# Nanobody variants against a Bacillota PAS domain-containing protein

The target was a PAS domain-containing protein from Bacillota: MSDTEYFDFFKGIVDSEEGPIVICNLDYRIVYANPAANTYYSTVSPLEGKLLESLMDEEMMSKVVMSVEWFKEDKKNNKVYALHDSKHNVDMYILAIRKHNEKLIGFYGRREDRNPDRGRQFDLD

The starting nanobody, numbered sequentially rather than by an antibody scheme, was: QLQLVESGGGLVQAGGSMRLSCAASRNIAPFSTGWHRQAPGKQRELVAKIFVHKIDYADSVKGRFTISRDNTKNTVYLQMNSLKVEDTAVYYCAAYRRRSKQTYWGQGTQVTVSS

Here is the predicted structure of the unmutated complex.
């Protein structure tokens, strides 16, 4: 498998996620945002290349910086439960991105919708 | 506990330049950091602050002063150019984190601009 095909596979997984995913480097710049993230933050889309602080207030940005500093302290520190949005019943997480040698290279945000799925279950024999 | 230690102050002639440094005893990345100054008989005023990429300057120093921060050295800098007699003050390094509402101050360093 070529590097391009490999990249297409992983990008496809991220892009097919229904929830917004925002991926940042350690300078707090957005390096990738999936389609759901660009829809969610449509007033400031496209997100790629923008500073993360343009999407959130100083309070939330402070939590992000503290989370990343905690990731730097130990390779076992990889996930922070950042916020519960009670209005939309959504949990928000900040997660570390590490290279093969466990070196921290970035982080990403994702959301989990805690609402029950209202769609019909797909019936495969 | 966060300790801040300023250095680089002193006497300089009007029109000159000076660089202040502020060394922190621990990681300052999560803090809004910056410089305040207090001239004799006046209240302490914000000069410049930096948080992540956001930088703010007092109007009186815009274009003459530059704040920067090196998180790997836990150090904040203030480059002061085109100094004026009215810039004479004690300059204080400050670090603030909104969640704790705690402001940490250095001891201050005197900057004296002579004509």
């Amino acid at each position: 498998m070529s590097d391009t095909e490999y990249f297409d596979f992983f990008k496809g997984i991220v892009d097919s996620e229904e929830g917004p995913i925002v991926i940042c480097n350690l300078d707090y710049r957005i390096v990738y945002a999936n389609p759901a993230a660009n829809t969610y933050y449509s007033t400031v889309s496209p997100l790629e290349g923008k500073l993360l602080e343009s999407l959130m207030d100083e309070e939330m940005m402070s939590k992000v910086v503290m989370s990343v500093e905690w990731f730097k302290e130990d390779k076992k520190n990889n996930k922070v439960y950042a916020l519960h949005d009670s209005k939309h019943n959504v949990d928000m997480y900040i997660l570390a991105i590490r290279k093969h040698n466990e070196k921290l290279i970035g982080f990403y945000g994702r959301r989990e919708d805690r609402n029950p799925d209202r769609g019909r279950q797909f019936d495969l024999d | 506990q966060l300790q801040l230690v300023e250095s680089g102050g002193g006497l300089v002639q009007a029109g000159g330049s000076m660089r202040l440094s502020c060394a922190a005893s621990r990681n300052i990345a999560p803090f809004s950091t910056g410089w305040h100054r207090q001239a004799p008989g006046k209240q302490r005023e914000l000069v410049a602050k930096i948080f992540v990429h956001k930088i703010d300057y007092a109007d009186s120093v815009k274009g003459r002063f530059t704040i920067s921060r090196d998180n790997t050295k836990n150090t904040v800098y203030l480059q002061m150019n085109s100094l004026k007699v009215e810039d004479t003050a004690v300059y204080y390094c400050a670090a603030y984190r909104r969640r704790s509402k705690q402001t940490y101050w250095g001891q201050g360093t005197q900057v004296t601009v002579s004509s």

None of these binders was made or assayed, so every structure and binding effect is a prediction.

## 1. F51M

The predicted effect of F51M, in CDR2, was negative relative to the starting design. The phenylalanine had rested against E58, M61 and S62 on a target helix, whereas the methionine variant could not be placed reliably. Methionine is hydrophobic too, but its flexible chain was probably a poor substitute for a broad, flat ring.

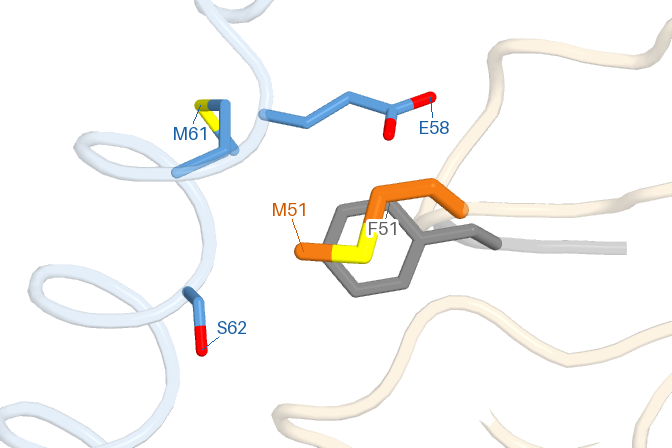
F51M beside target E58, M61 and S62, with the old side chain in gray, the new one in orange and target residues in blue. Dashes in these pictures mark polar contacts in a single prediction; the text goes by what most predictions agree on, which may be fewer bonds.

## 2. V52K

V52K, at the next CDR2 position, had a negative predicted effect. Valine had nestled among target Y28, E53 and M61, and with lysine no dependable binding mode emerged. Although target E53 offered an opposite charge, a long, charged side chain presumably did not suit the nonpolar surfaces of the other two residues.

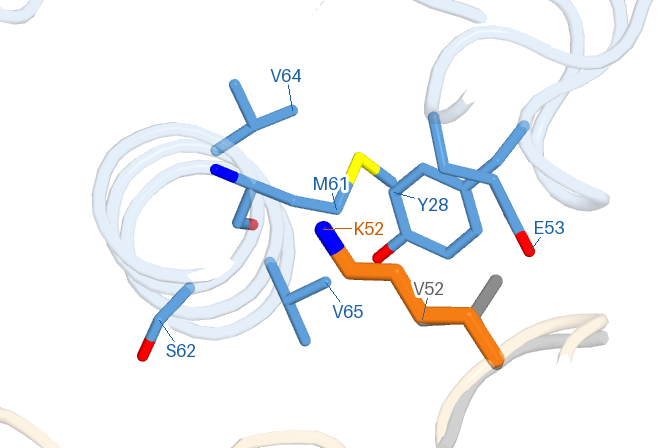
V52K overlaid on the earlier design's pose, with target Y28, E53, M61 and V65 among the residues shown.

## 3. F51G

For F51G the predicted effect was negative, and the starting design remained the incumbent. Glycine removed the whole side chain that had covered target E58, M61 and S62, and the binder's placement became uncertain. Lost packing was the likeliest cause, perhaps compounded by a looser backbone.

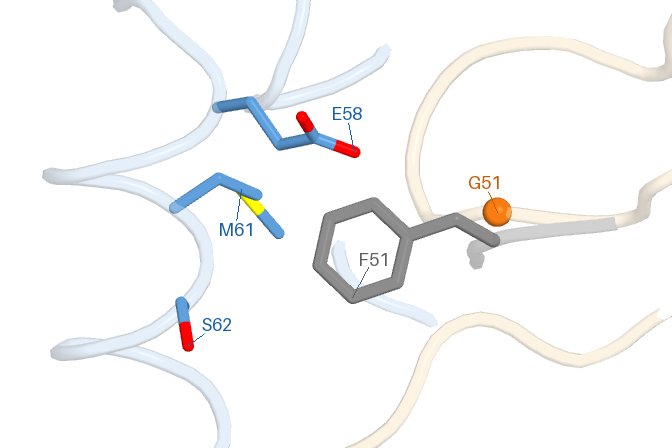
F51G superimposed on the earlier design's pose, next to target E58, M61 and S62.

## 4. R99I

The CDR3 mutation R99I had a positive predicted effect, and this variant became the incumbent. Arginine had lain against target K63, bringing two positive charges close together. Isoleucine kept that packing and also touched target S62. The gain plausibly came from relieving the repulsion while still covering the hydrocarbon part of the lysine.

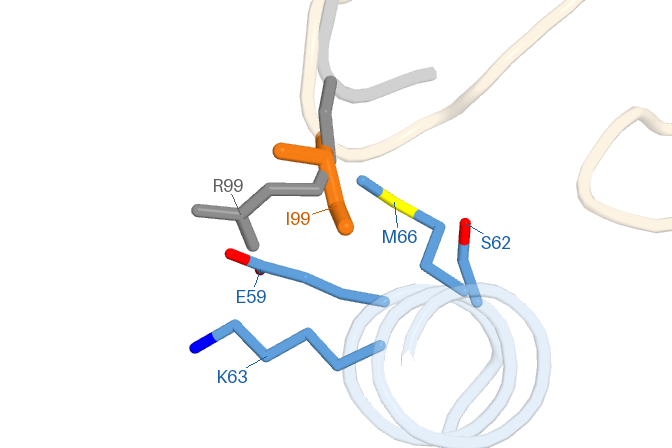
R99I with target E59, S62, K63 and M66.

## 5. R98P

With R98P, also in CDR3, the predicted effect was strongly positive, and the mutation was carried forward alongside I99. Arginine had formed a salt bridge with target E58 and leaned on E59. Proline packed against target E58 and S62 instead, while binder K101 gained a salt bridge to target E59 and binder N27 lost its packing on target E69. Proline restricts the backbone, so it may have held the loop in a shape that fitted the helix, a benefit worth more than the original ion pair.

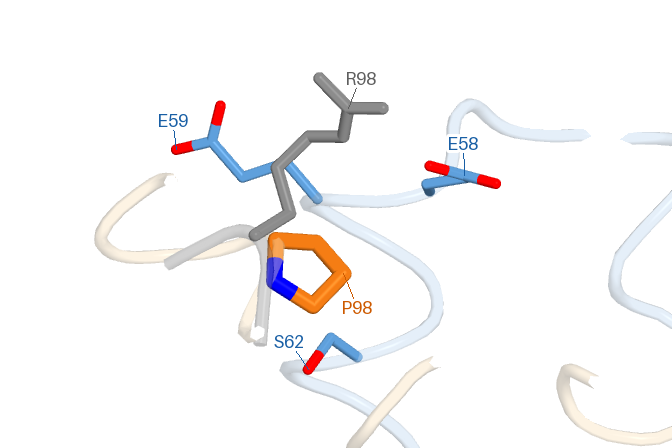
R98P alongside target E58, E59 and S62.

## 6. P30K and Y96W

Together, P30K in CDR1 and Y96W in CDR3 had a strongly negative predicted effect. Binder P30 had made a backbone hydrogen bond to target S62 and packed on V65 and M66. Lysine lacked that bond and lay against target M66 and E69. Y96 had only grazed target E58, and tryptophan found no stable partner.

Elsewhere, binder I99 lost target K63 and M66, and binder K101 lost its salt bridge. New contacts from binder F51 to target V65 and from the binder's K54 backbone to target E53 evidently did not compensate. Neither mutation could be blamed alone.

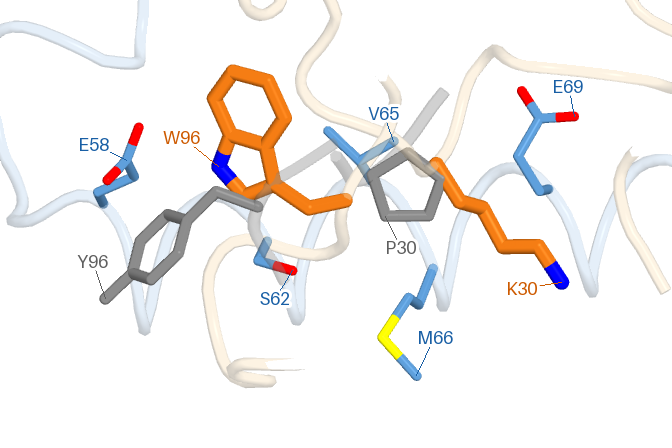
P30K and Y96W with target E58, S62, V65, M66 and E69.

## 7. A29I and K54M

Pairing A29I in CDR1 with K54M in CDR2 gave a large negative predicted effect. Isoleucine kept alanine's contact with target E69 and added V65, and methionine packed on target E53, which lysine had scarcely reached. Meanwhile, binder I99 gave up target S62 and M66 for E59. Extra local packing may thus have disturbed the fit of CDR3, though the share of each mutation was unresolved.

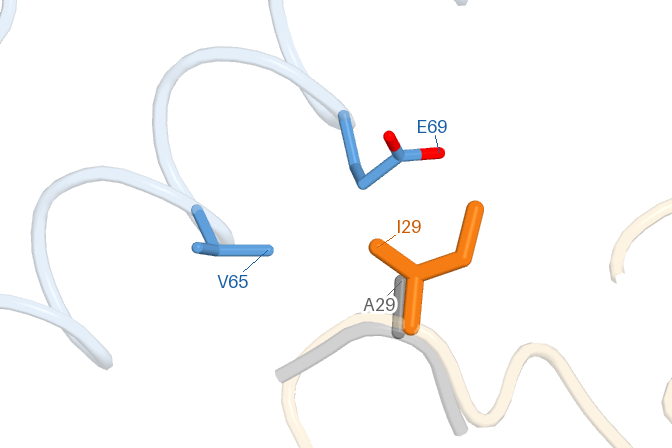
A29I beside target V65 and E69.

## 8. V52H

The predicted effect of V52H was strongly negative. Where valine had fitted against target Y28, E53 and M61, histidine left no trustworthy complex to inspect. Taken with the lysine variant, this suggested that the site accommodated larger, polar side chains poorly.

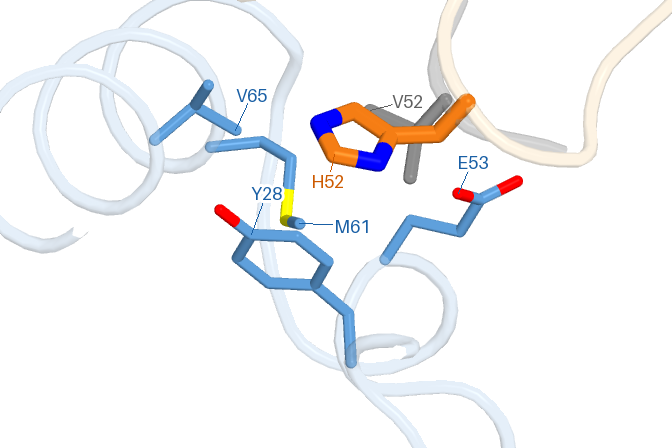
V52H with target Y28, E53, M61 and V65.

## 9. Q102R

Q102R, in CDR3, was essentially neutral in its predicted effect and was not retained. Neither glutamine nor arginine made lasting contact with the target, which probably explained why the added charge mattered so little. Binder N27 regained its packing on target E69 without evident benefit.

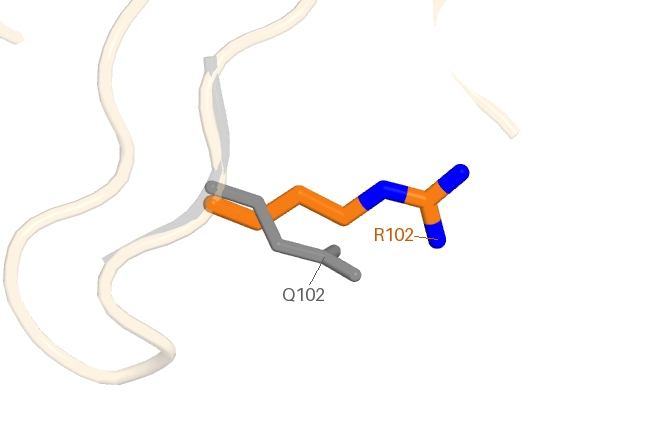
Q102R, with no target residue near enough to be drawn.

## 10. F51I

F51I produced a strongly negative predicted effect. Isoleucine still touched target E58 but no longer reached M61 or S62. Binder K101 also lost its salt bridge, although the backbone of binder K54 gained a hydrogen bond to target E53. With methionine, glycine and isoleucine all falling short, the position appeared to need the shape and reach of the aromatic ring.

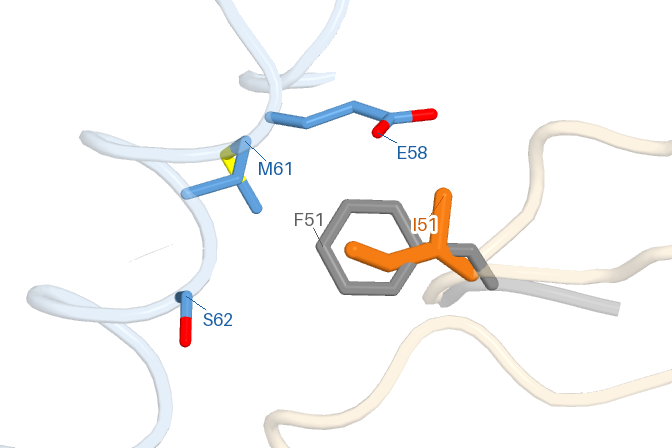
F51I next to target E58, M61 and S62.

## 11. A29Y

In CDR1, A29Y had a large negative predicted effect. Tyrosine exchanged alanine's contact with target E69 for Y28 and V65, and binder I99 came away from target S62 and M66. The same CDR3 losses had appeared in the variant containing A29I, suggesting that bulk at position 29 altered how the binder sat on the helix.

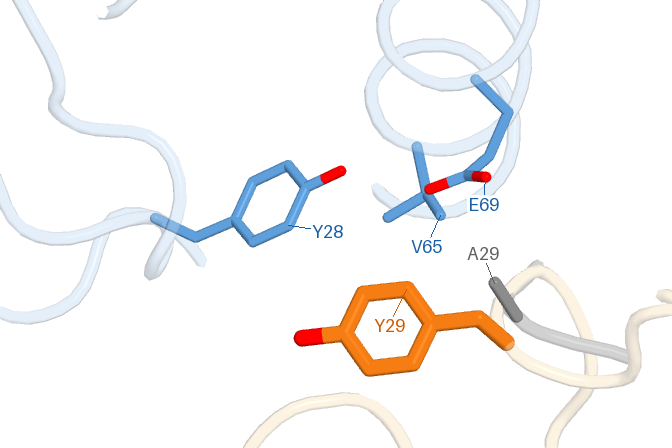
A29Y with target Y28, V65 and E69.

## 12. H53V

For H53V, in CDR2, the predicted effect was negative. Histidine had hydrogen-bonded to target D27, including its backbone, and to target E53, which the binder's backbone also engaged. It had packed against both residues and target L51 as well. Valine kept only the L51 contact, and neighbouring binder V52 lost its packing on target E53. A nonpolar side chain cannot donate hydrogen bonds to an acidic patch, which likely accounted for the decline.

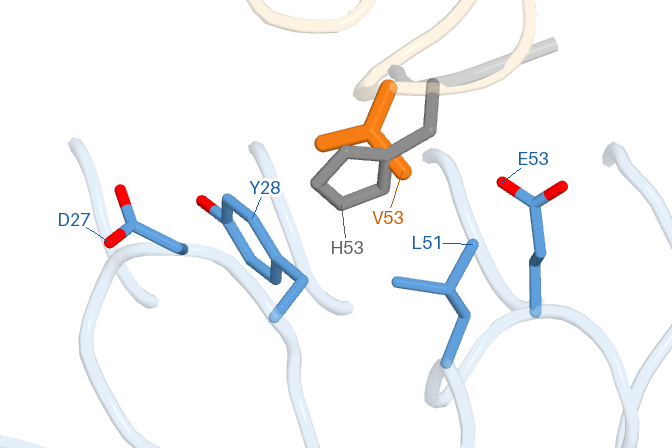
H53V among target D27, Y28, L51 and E53.

## 13. K101H

The CDR3 mutation K101H had a neutral predicted effect, so the incumbent kept its lysine. The salt bridge to target E59 gave way to a glancing histidine contact, while binder N27 again packed on target E69. The ion pair apparently contributed little, as is common when water competes for both charges.

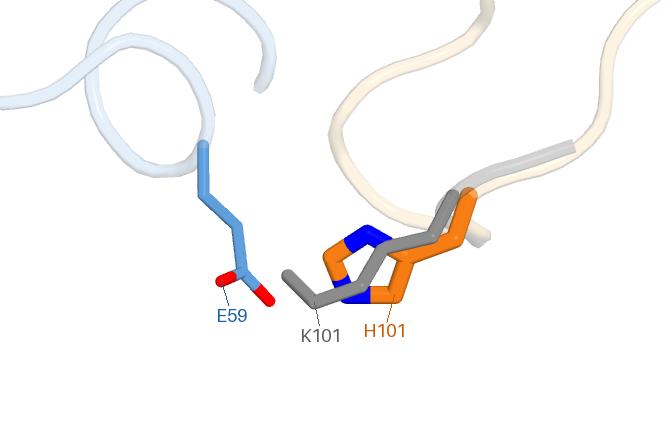
K101H beside target E59.

## 14. P30L and F51R

When P30L was combined with F51R, the predicted effect was strongly negative. Proline had engaged target S62, V65 and M66, and phenylalanine target E58, M61 and S62, but the double variant had no reliable position on the target. The earlier results at binder position 51 made loss of the ring a reasonable suspect, although leucine's contribution could not be separated.

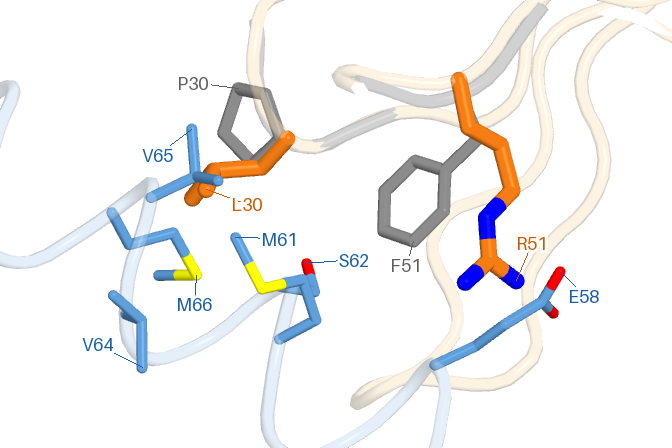
P30L and F51R laid onto the earlier design's pose, with target E58, M61, S62, V64, V65 and M66.

## 15. Y96W and I99M

The CDR3 mutations Y96W and I99M jointly had a negative predicted effect. Tryptophan lost tyrosine's faint contact with target E58, and methionine lay on target E59 instead of isoleucine's S62, K63 and M66. The binder's K101 salt bridge disappeared, while its N27 and K54 gained packing on target E69 and E53, respectively. Losing the isoleucine contacts may have mattered, but Y96W was never tried alone and could also have contributed.

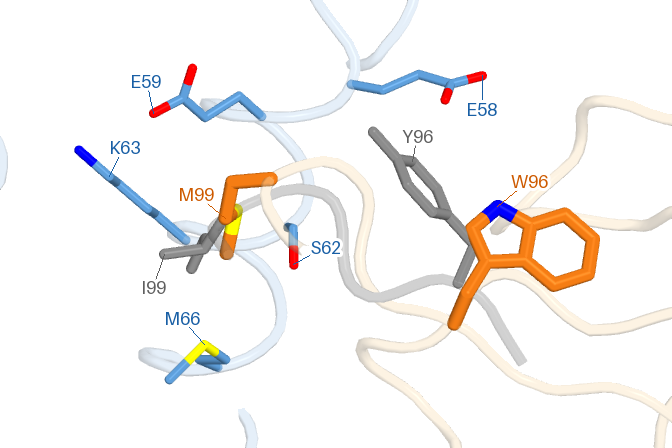
I99M and Y96W with target E58, E59, S62, K63 and M66.

## 16. P30Y and R97N

P30Y in CDR1 with R97N in CDR3 gave a positive predicted effect, and both passed into the new incumbent. Tyrosine preserved the backbone hydrogen bond to target S62 and the packing on V65 and M66, and added packing on S62. Binder position 97 stayed marginal, brushing target M66 as arginine and S62 as asparagine. Binder N27 also recovered its packing on target E69. Fuller coverage of the helix or removal of a positive charge could have helped, but the pair did not reveal which.

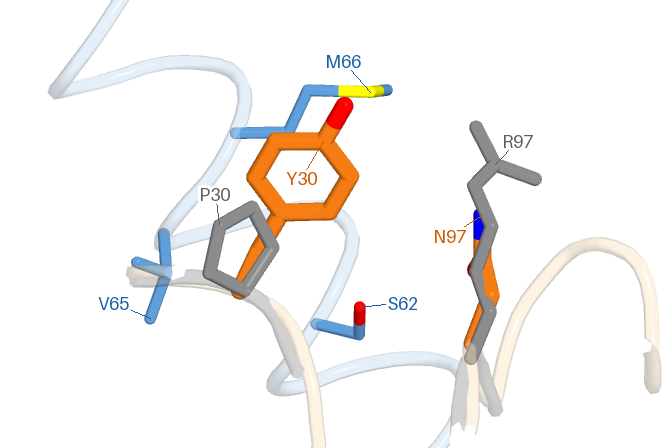
P30Y and R97N near target S62, V65 and M66.

## 17. Y30D

Against the updated incumbent, the predicted effect of Y30D was neutral, and tyrosine stayed. Aspartate made the same backbone hydrogen bond to target S62 and likewise packed on S62, V65 and M66. Since such different side chains fared alike, the ring seemed dispensable, and the shared contacts probably counted for more.

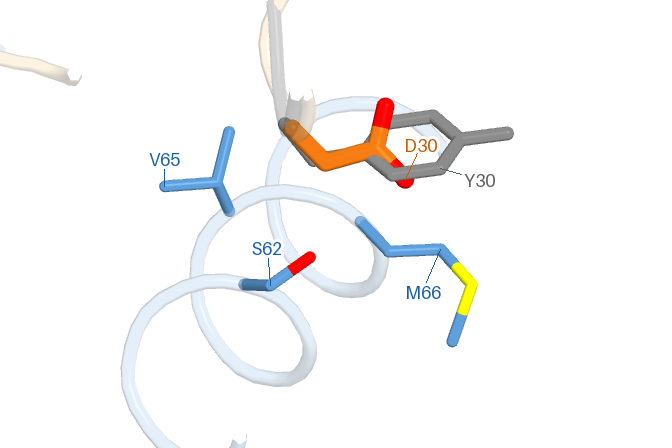
Y30D against target S62, V65 and M66.

## 18. Y96L

Y96L had no appreciable predicted effect and was not carried forward. Tyrosine had only skimmed target E58, and leucine made no persistent contact. The salt bridge between binder K101 and target E59 vanished too, reinforcing the impression from K101H that it was expendable.

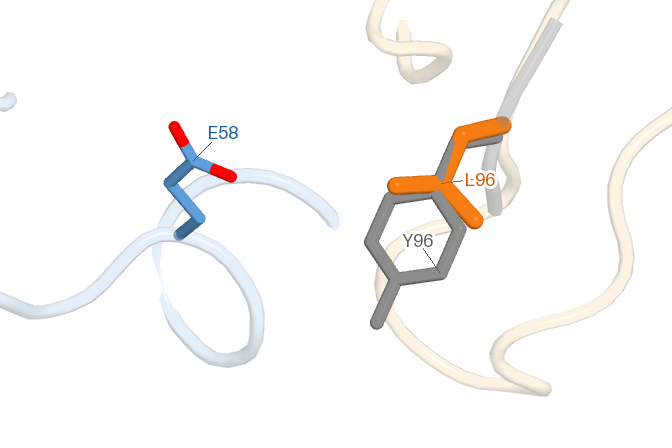
Y96L near target E58.

## 19. V52I

With V52I the predicted effect was neutral, leaving the incumbent in place. Isoleucine retained valine's contacts with target Y28, E53 and M61 and extended to V65. Unlike lysine and histidine, it preserved a branched, nonpolar character, which probably explained why it was tolerated, though the extra contact brought no clear gain.

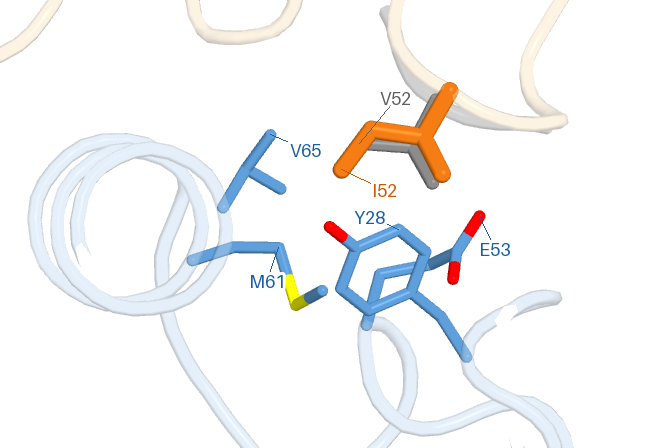
V52I among target Y28, E53, M61 and V65.

## The final design

The best design overall was variant 16, which carried P30Y, R97N, R98P and R99I: QLQLVESGGGLVQAGGSMRLSCAASRNIAYFSTGWHRQAPGKQRELVAKIFVHKIDYADSVKGRFTISRDNTKNTVYLQMNSLKVEDTAVYYCAAYNPISKQTYWGQGTQVTVSS

Relative to the starting nanobody, the combined predicted effect was strongly positive, and the interface was modelled with confidence.

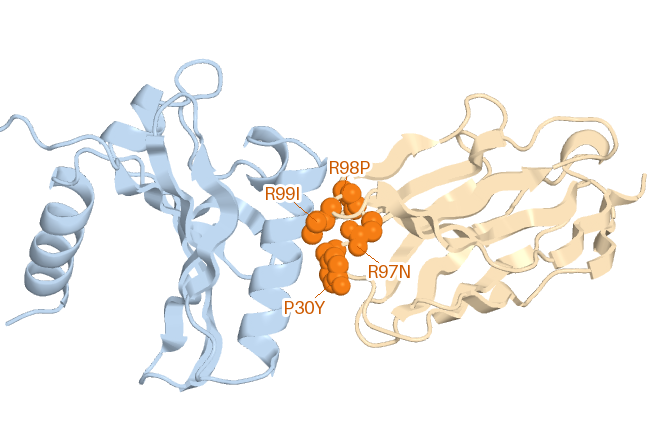
The whole final complex, with the target in pale blue, the binder in pale orange and side chains that differ from the start as orange spheres.

## What the predictions favored

CDR2 appeared to anchor the interface. The predictions favored phenylalanine at binder position 51 against target E58, M61 and S62, and valine or isoleucine at 52 against target Y28, E53 and M61. At binder position 53 they preferred histidine, able to hydrogen-bond to the target's acidic D27 and E53.

In CDR3, they favored proline at 98 against target E58 and S62, and an uncharged, branched isoleucine at 99 across target S62, K63 and M66. The binder's Y96L, K101H and Q102R mutations made little difference. In CDR1, a small alanine at 29 suited the spot beside target E69, to which binder N27 was hydrogen-bonded. Binder position 30 did best as tyrosine or aspartate, each accompanied by N97 in CDR3 and each keeping the backbone hydrogen bond to target S62.

The changes to avoid in the binder, by these predictions, were loss of the ring at 51, a large polar residue at 52, loss of hydrogen bonding at 53, bulk at 29 and a positive charge at 99 beside target K63. Lysine or leucine at binder position 30, methionine at 54 or 99 and tryptophan at 96 warranted caution, although each appeared only in unfavorable double variants.